Design review of a nanobody against D-ribose pyranase

The starting design was a 119-residue nanobody that sat across a helix of D-ribose pyranase and the loop following it, using all three CDR loops and part of its framework. All structures and binding effects described here were computed, not measured.

Target sequence: MKKSGILNKEICNLIGSMGHTDLLVISDSGLPIASDRYRIDVSIVGGKPGVFDVLDPVLEELEVEKVIFSEEMKTVSPKCLEETLKHLPEGIEVEFVPHVKFKELTNTQSKGVIRTGEQIPYSSIILVGGVTY

Starting nanobody: QVQLVESGGGLVQAGGSLRLSCGASGTISIFKIMGWYRQASGKQRELVASILRSGIEIYADSVKGRFTISRDNAKNTVYLQMNSLKPEDTAVYYCKAFRKTRGSRKDYWGQGTQVTVSS

A model of the two together, with the target as the first chain:
Amino acid sequence: MKKSGILNKEICNLIGSMGHTDLLVISDSGLPIASDRYRIDVSIVGGKPGVFDVLDPVLEELEVEKVIFSEEMKTVSPKCLEETLKHLPEGIEVEFVPHVKFKELTNTQSKGVIRTGEQIPYSSIILVGGVTY
Amino acid sequence: QVQLVESGGGLVQAGGSLRLSCGASGTISIFKIMGWYRQASGKQRELVASILRSGIEIYADSVKGRFTISRDNAKNTVYLQMNSLKPEDTAVYYCKAFRKTRGSRKDYWGQGTQVTVSS
């Protein structure tokens, strides 16, 4: 069996498929996900797993150059935004877009979407793939 | 071993202004996030404002447009400029700093400074 790191085979597959500027989305439970996206649904019940339960292991294995949040997160969920920023690598670029654009990016450009049980409004995160070289 | 010291609290009439300061015993450049929380009597401590080392500012909706957070690395100080104060802004204001190192994430808290806004 795998000794450490991410055990979920679908998440491992998504991370291994990521190239420079590809989009990986970690979604709250409510984010609409188009039927043609690679959807990895890890939700069990509301709140479980949370976004950080997925984000932290993903950041250990994926080089990320930029993160994208919904602009609405700043006003509706500022505490969640502050907490999320604590989890990010130092110096990472942070971009805010209107939620309508966030949904457009997710559903037209993402390589995959990992759906969590998170219920905090606008807590979804787009990770933009970086390079290790 | 990091110590945060708040100052600038006090009594002010509604509509007035105060400037809170938070000084650190060491350089504030080591903190990824610094900010202010407040706790009114009988309520939970809540985020007021935060500023990242990168300059990104976060505000609670209740203070946006009235409060401004700023960071002065040369003076090792974070400021909260509070304008158009209301009685509901009455609380103990705490400075908070967050440091992330490889394998470690730690919050540091000041002792708090009282802000009282009279009607």
């Amino acid at each position: 069996m795998k000794k450490s790191g991410i055990l979920n085979k679908e998440i491992c597959n998504l991370i291994g498929s990521m190239g420079h500027t590809d989009l990986l989305v970690i979604s709250d439970s409510g984010l609409p996900i188009a039927s043609d996206r690679y959807r990895i649904d890890v939700s069990i019940v509301g709140g479980k797993p949370g976004v950080f339960d997925v984000l932290d292991p993903v950041l250990e294995e994926l080089e990320v150059e930029k993160v994208i949040f919904s602009e609405e997160m700043k006003t509706v969920s500022p505490k969640c935004l502050e907490e999320t920023l604590k989890h990010l690598p130092e110096g990472i670029e942070v971009e805010f877009v209107p939620h309508v654009k966030f949904k457009e990016l997710t559903n037209t450009q993402s390589k995959g979407v990992i759906r969590t049980g998170e219920q905090i409004p606008y807590s979804s995160i787009i990770l933009v793939g970086g390079v290790t070289y | 071993q990091v110590q945060l010291v708040e100052s600038g609290g006090g009594l002010v009439q509604a509509g007035g202004s105060l400037r809170l300061s938070c000084g650190a015993s060491g350089t504030i450049s080591i903190f990824k996030i610094m900010g202010w929380y407040r706790q009114a009597s009988g309520k939970q401590r809540e985020l007021v404002a935060s500023i990242l080392r990168s300059g990104i500012e976060i505000y609670a909706d209740s203070v946006k447009g009235r409060f401004t957070i700023s960071r002065d690395n040369a003076k090792n100080t974070v400021y909260l400029q509070m304008n158009s104060l209301k009685p509901e802004d009455t609380a103990v204001y705490y400075c908070k700093a967050f440091r992330k190192t490889r394998g470690s994430r730690k919050d540091y808290w000041g002792q708090g400074t009282q802000v009282t806004v009279s009607s």

Numbering runs sequentially along each chain, not by an antibody scheme. Target E82 took hydrogen bonds from binder Y37 and S50 and a salt bridge from K96, while target K86 met binder I33, F98 and D107. Binder L47, L52, I56 and I58 covered a nonpolar patch made of target P78, L81, L85 and V94.

The first variant was S50T, at a CDR2 serine that hydrogen-bonded to target E82 and lay against it. On this prediction, S50T would make binding weaker. No reliable pose emerged. Threonine keeps the hydroxyl, so its extra methyl group may have crowded the site.

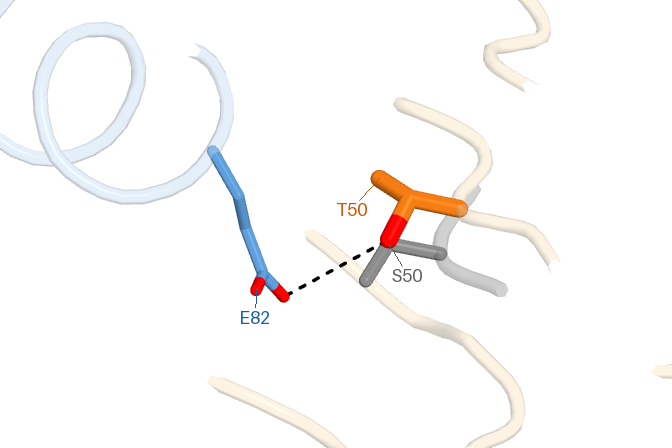
S50T beside target E82, with the old side chain in gray, the new one in orange and the target in blue. Each close-up shows one of several predicted models, with close polar atoms joined by dashes; the text counts only contacts that most of the models share.

S50K changed the same serine and came with L52I, at a CDR2 leucine resting on target L85. Introduced into the starting design, the pair produced a large predicted loss in binding. The nanobody could not be placed with confidence. Lysine might have been too long despite complementing E82's charge, but the two effects could not be separated.

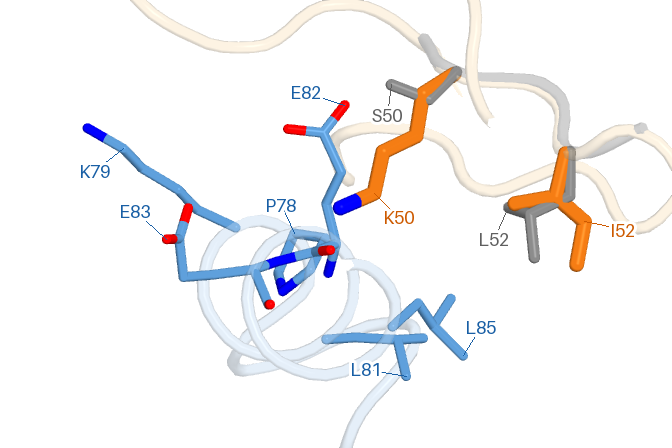
S50K and L52I laid onto the earlier pose, near target P78, L81, E82 and L85.

R53K altered a CDR2 arginine salt-bridged to target E90, and K100R a CDR3 lysine hydrogen-bonded to the backbone of target H87. Together they moved predicted binding upward. Both interactions survived, while binder I56 gained contact with target F96 and binder Y37 stopped packing against E82. These shifts did not clearly explain the gain or single out either mutation. Both were carried forward.

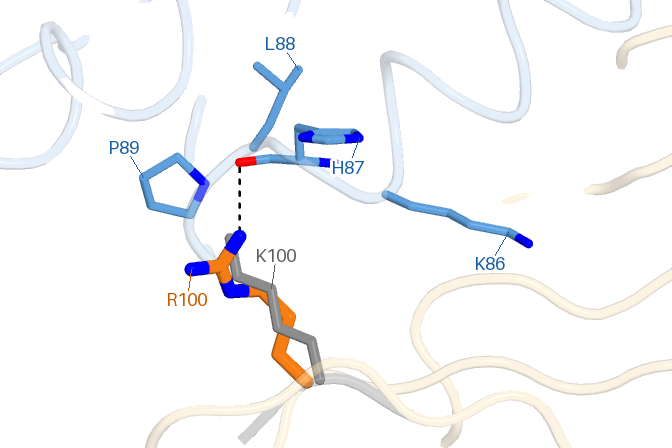
K100R beside target K86, H87, L88 and P89.

R99Q replaced a CDR3 arginine with no stable target contact. The prediction flagged it as probably neutral for affinity, and it was not kept. The glutamine only grazed target E90, and binder Y37 regained its packing on E82. The position seemed to contribute little with either residue.

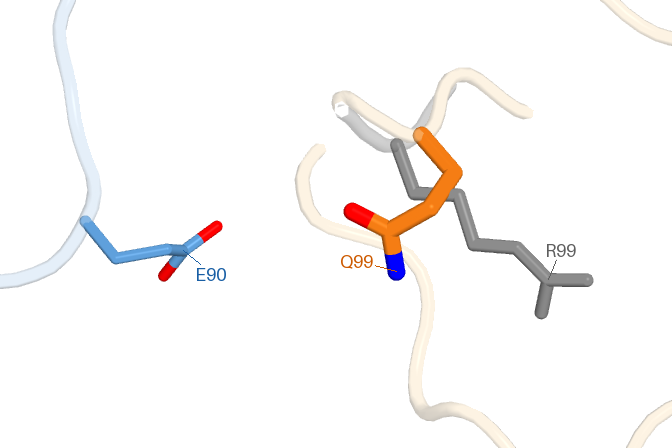
R99Q beside target E90.

S50G removed the side chain that hydrogen-bonded to target E82. The variant was predicted to be a far poorer binder than the best design so far. It gave no dependable pose. Glycine cannot crowd anything, so the lost hydroxyl or a looser backbone was the likelier cause.

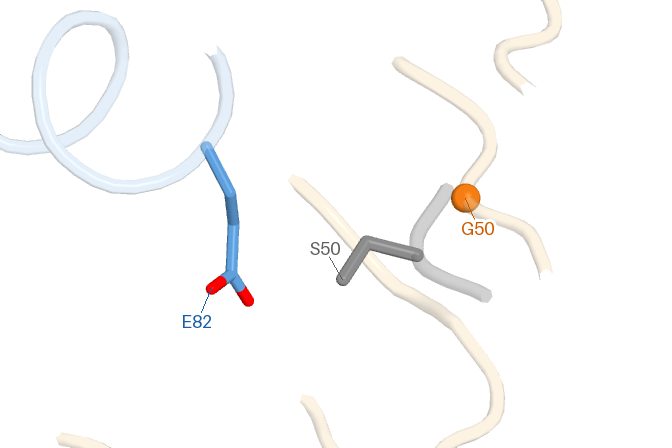
S50G beside target E82.

R100L replaced the arginine bonded to the backbone of target H87. As modelled, it would leave binding about the same, and arginine stayed. Leucine lost the hydrogen bond and merely brushed target K86, L88, P89 and E90, while binder Y37 again packed against E82. That backbone bond therefore looked dispensable.

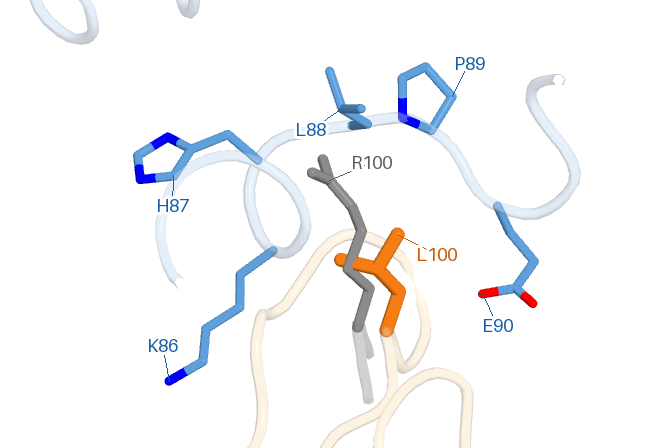
R100L beside target K86, H87, L88, P89 and E90.

R105M changed a CDR3 arginine that formed a salt bridge with target D56 and both hydrogen-bonded to and leaned on target H87. Introduced into the best design so far, it produced a gain in predicted binding and was carried forward. Methionine gave up the polar bonds and lay against target K86 and H87, and binder Y37 recovered its packing on E82. A flexible nonpolar chain may have suited the lysine stem and histidine ring, and exposed salt bridges are often worth little.

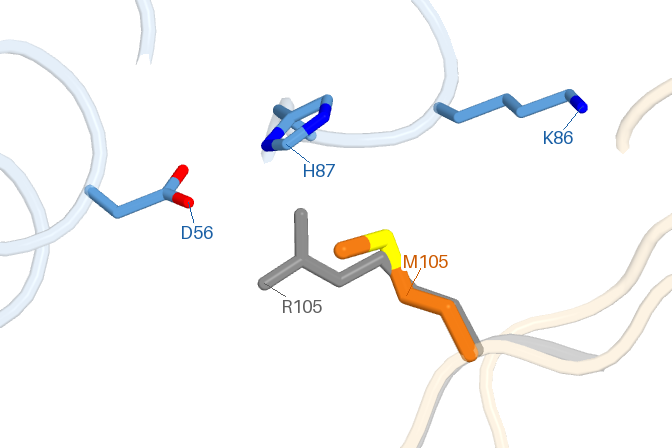
R105M beside target D56, K86 and H87.

F98I replaced the CDR3 phenylalanine lying against target K86. Predicted binding went sharply downward, with no trustworthy pose. A flat aromatic ring can cover a lysine's hydrocarbon chain and attract its charge, which a smaller aliphatic residue probably could not match.

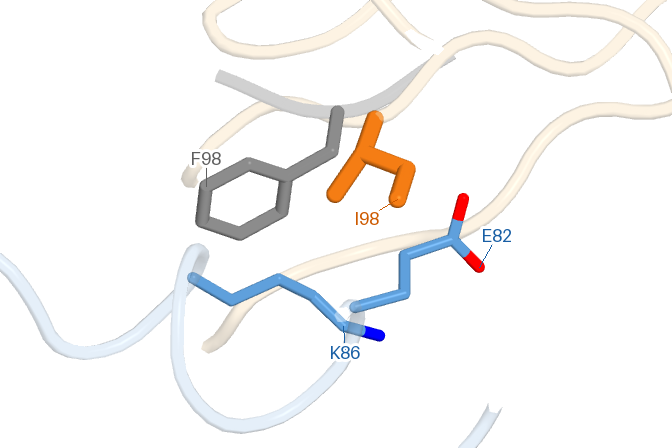
F98I beside target E82 and K86.

D107G removed the CDR3 aspartate salt-bridged to target K86. It was flagged for a large loss of predicted affinity, and its placement was uncertain. Without the aspartate, target K86 may have faced binder K96 with nothing to offset their like charges. Glycine could also have loosened the loop.

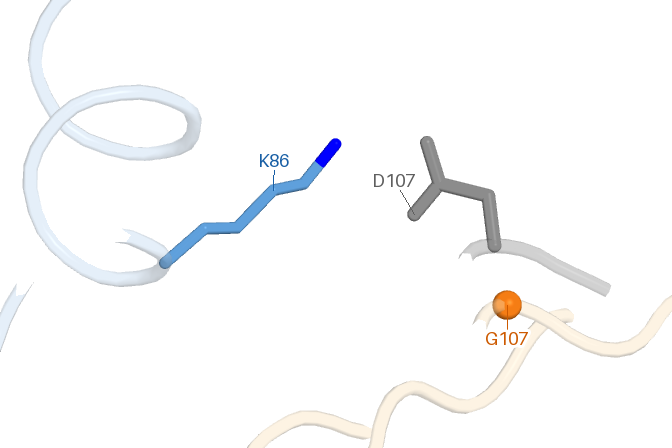
D107G beside target K86.

S54N changed a CDR2 serine that made no lasting contact with the target. The variant was predicted to bind on par with the best design so far and was set aside. Asparagine found no partner either, and a packing contact between binder K32 and target E90 disappeared at no evident cost.

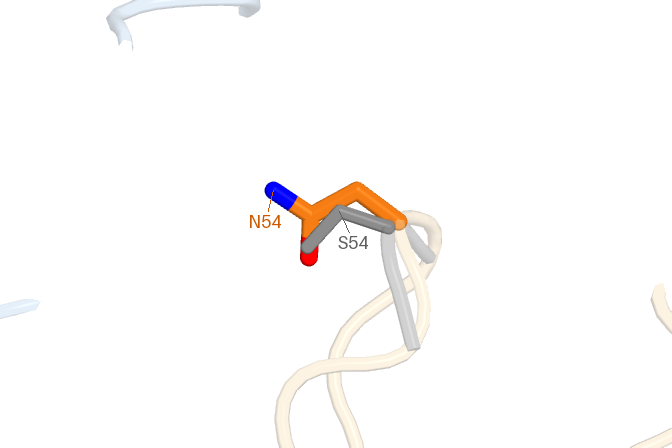
S54N, with no target residue close enough to draw.

I58R replaced the CDR2 isoleucine nestled against target P78, L81 and E82. By the calculation, it would make binding much weaker. No convincing pose was found. A long, charged side chain was probably hard to bury against this largely nonpolar patch.

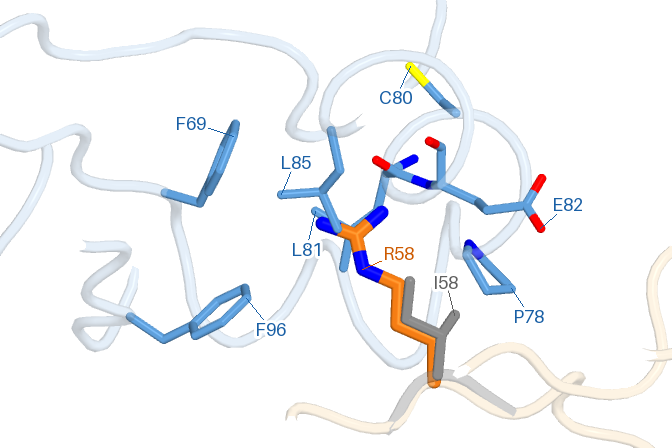
I58R laid onto the earlier pose, near target residues including P78, L81, E82, L85 and F96.

S50L and I58V together changed the serine bonded to target E82 and the isoleucine covering target P78, L81 and E82. Added to the best design so far, they produced a large loss in modelled binding and left the pose unresolved. Leucine adds bulk without a hydroxyl, and valine covers less surface, so either or both could have been responsible.

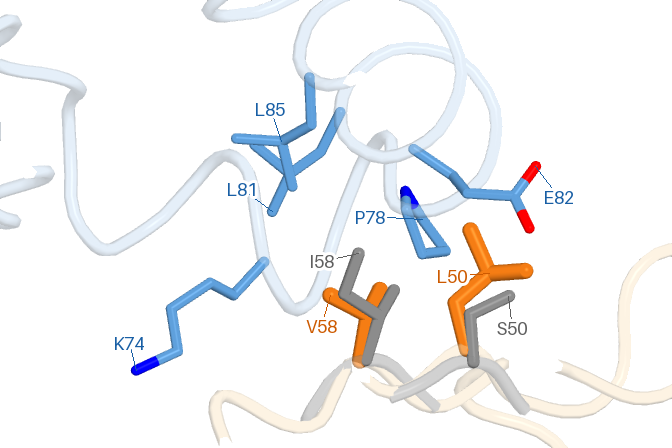
S50L and I58V laid onto the earlier pose, near target K74, P78, L81, E82 and L85.

F98A removed the ring against target K86, while R100T replaced an arginine by then hydrogen-bonded to the backbones of target K86 and H87. Computed binding fell steeply, and no reliable pose remained. The lost ring was the likelier cause, since F98I had been damaging and R100L tolerated, though neither new mutation was tried alone.

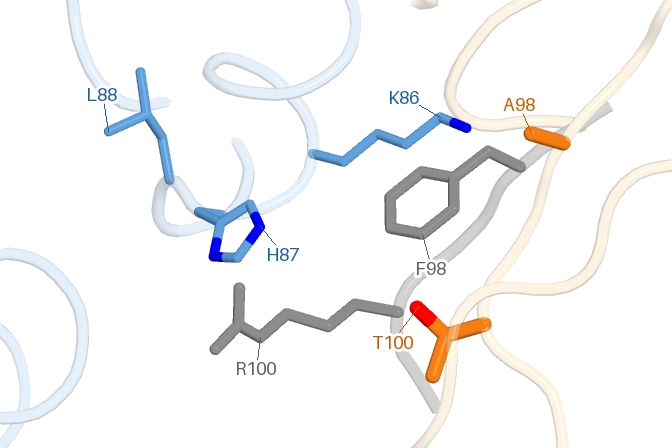
F98A and R100T beside target K86, H87 and L88.

I56L changed a CDR2 isoleucine that touched target V94. The prediction flagged an affinity gain, and the mutation was carried forward. Leucine rested against target F96 instead. Moving the branch one carbon outward may have fitted the same nonpolar volume better to that ring.

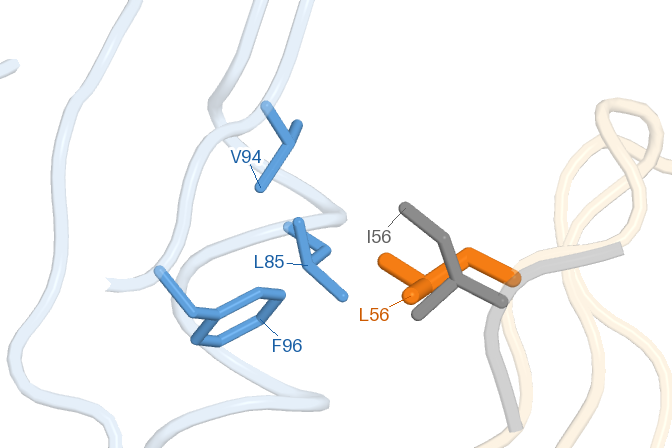
I56L beside target L85, V94 and F96.

S29F in CDR1 and S104I in CDR3 replaced two serines without persistent target contacts. The variant was expected to bind about as well as the best design so far and was not adopted. Neither new side chain engaged the target, and binder R100 lost its bond to the backbone of target K86. The added nonpolar surface apparently had nothing to cover.

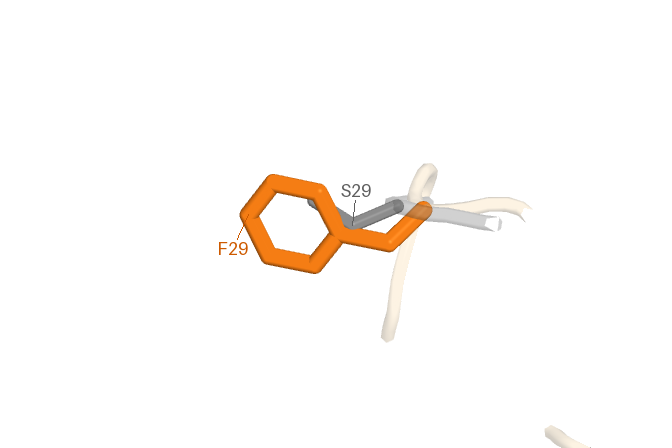
S29F, with no target residue close enough to draw.

S50R put arginine in place of the serine hydrogen-bonded to target E82. On this prediction, binding would be far weaker. The complex could not be modelled confidently. Opposite charge apparently did not compensate for bulk at a site that seemed to need a small, well-placed hydroxyl.

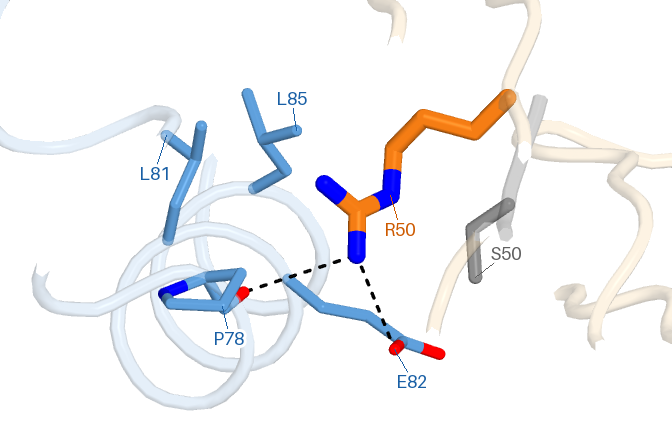
S50R beside target P78, L81, E82 and L85.

The best design overall carried R53K, I56L, K100R and R105M. It was predicted to bind far better than the start, with a confidently modelled interface.

Final nanobody: QVQLVESGGGLVQAGGSLRLSCGASGTISIFKIMGWYRQASGKQRELVASILKSGLEIYADSVKGRFTISRDNAKNTVYLQMNSLKPEDTAVYYCKAFRRTRGSMKDYWGQGTQVTVSS

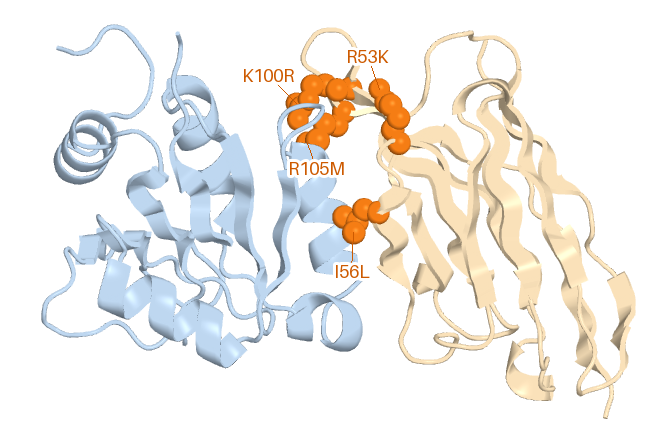
The final complex, with the target in pale blue, the binder in pale orange and the side chains that differ from the start as orange spheres.

The predictions favored a binder built around target E82 and K86. For E82, that meant serine at binder position 50, alongside Y37 and K96, which were never varied. Every variant replacing that serine fared worse, least so with threonine, which keeps the hydroxyl. For K86, it meant an aromatic ring at binder position 98 and an aspartate at 107.

Around those anchors, the predictions favored nonpolar side chains that met the target: isoleucine at binder position 58 over target P78 and L81, leucine at 56 against target F96, and methionine at 105 along target K86 and H87. Binder K53 and R100 helped as a pair, although position 100 also accepted leucine. The changes tried at 29, 54, 99 and 104 offered nothing. The things to avoid were bulk or glycine at 50, a long charged residue at 58, and loss of the ring at 98 or the acid at 107.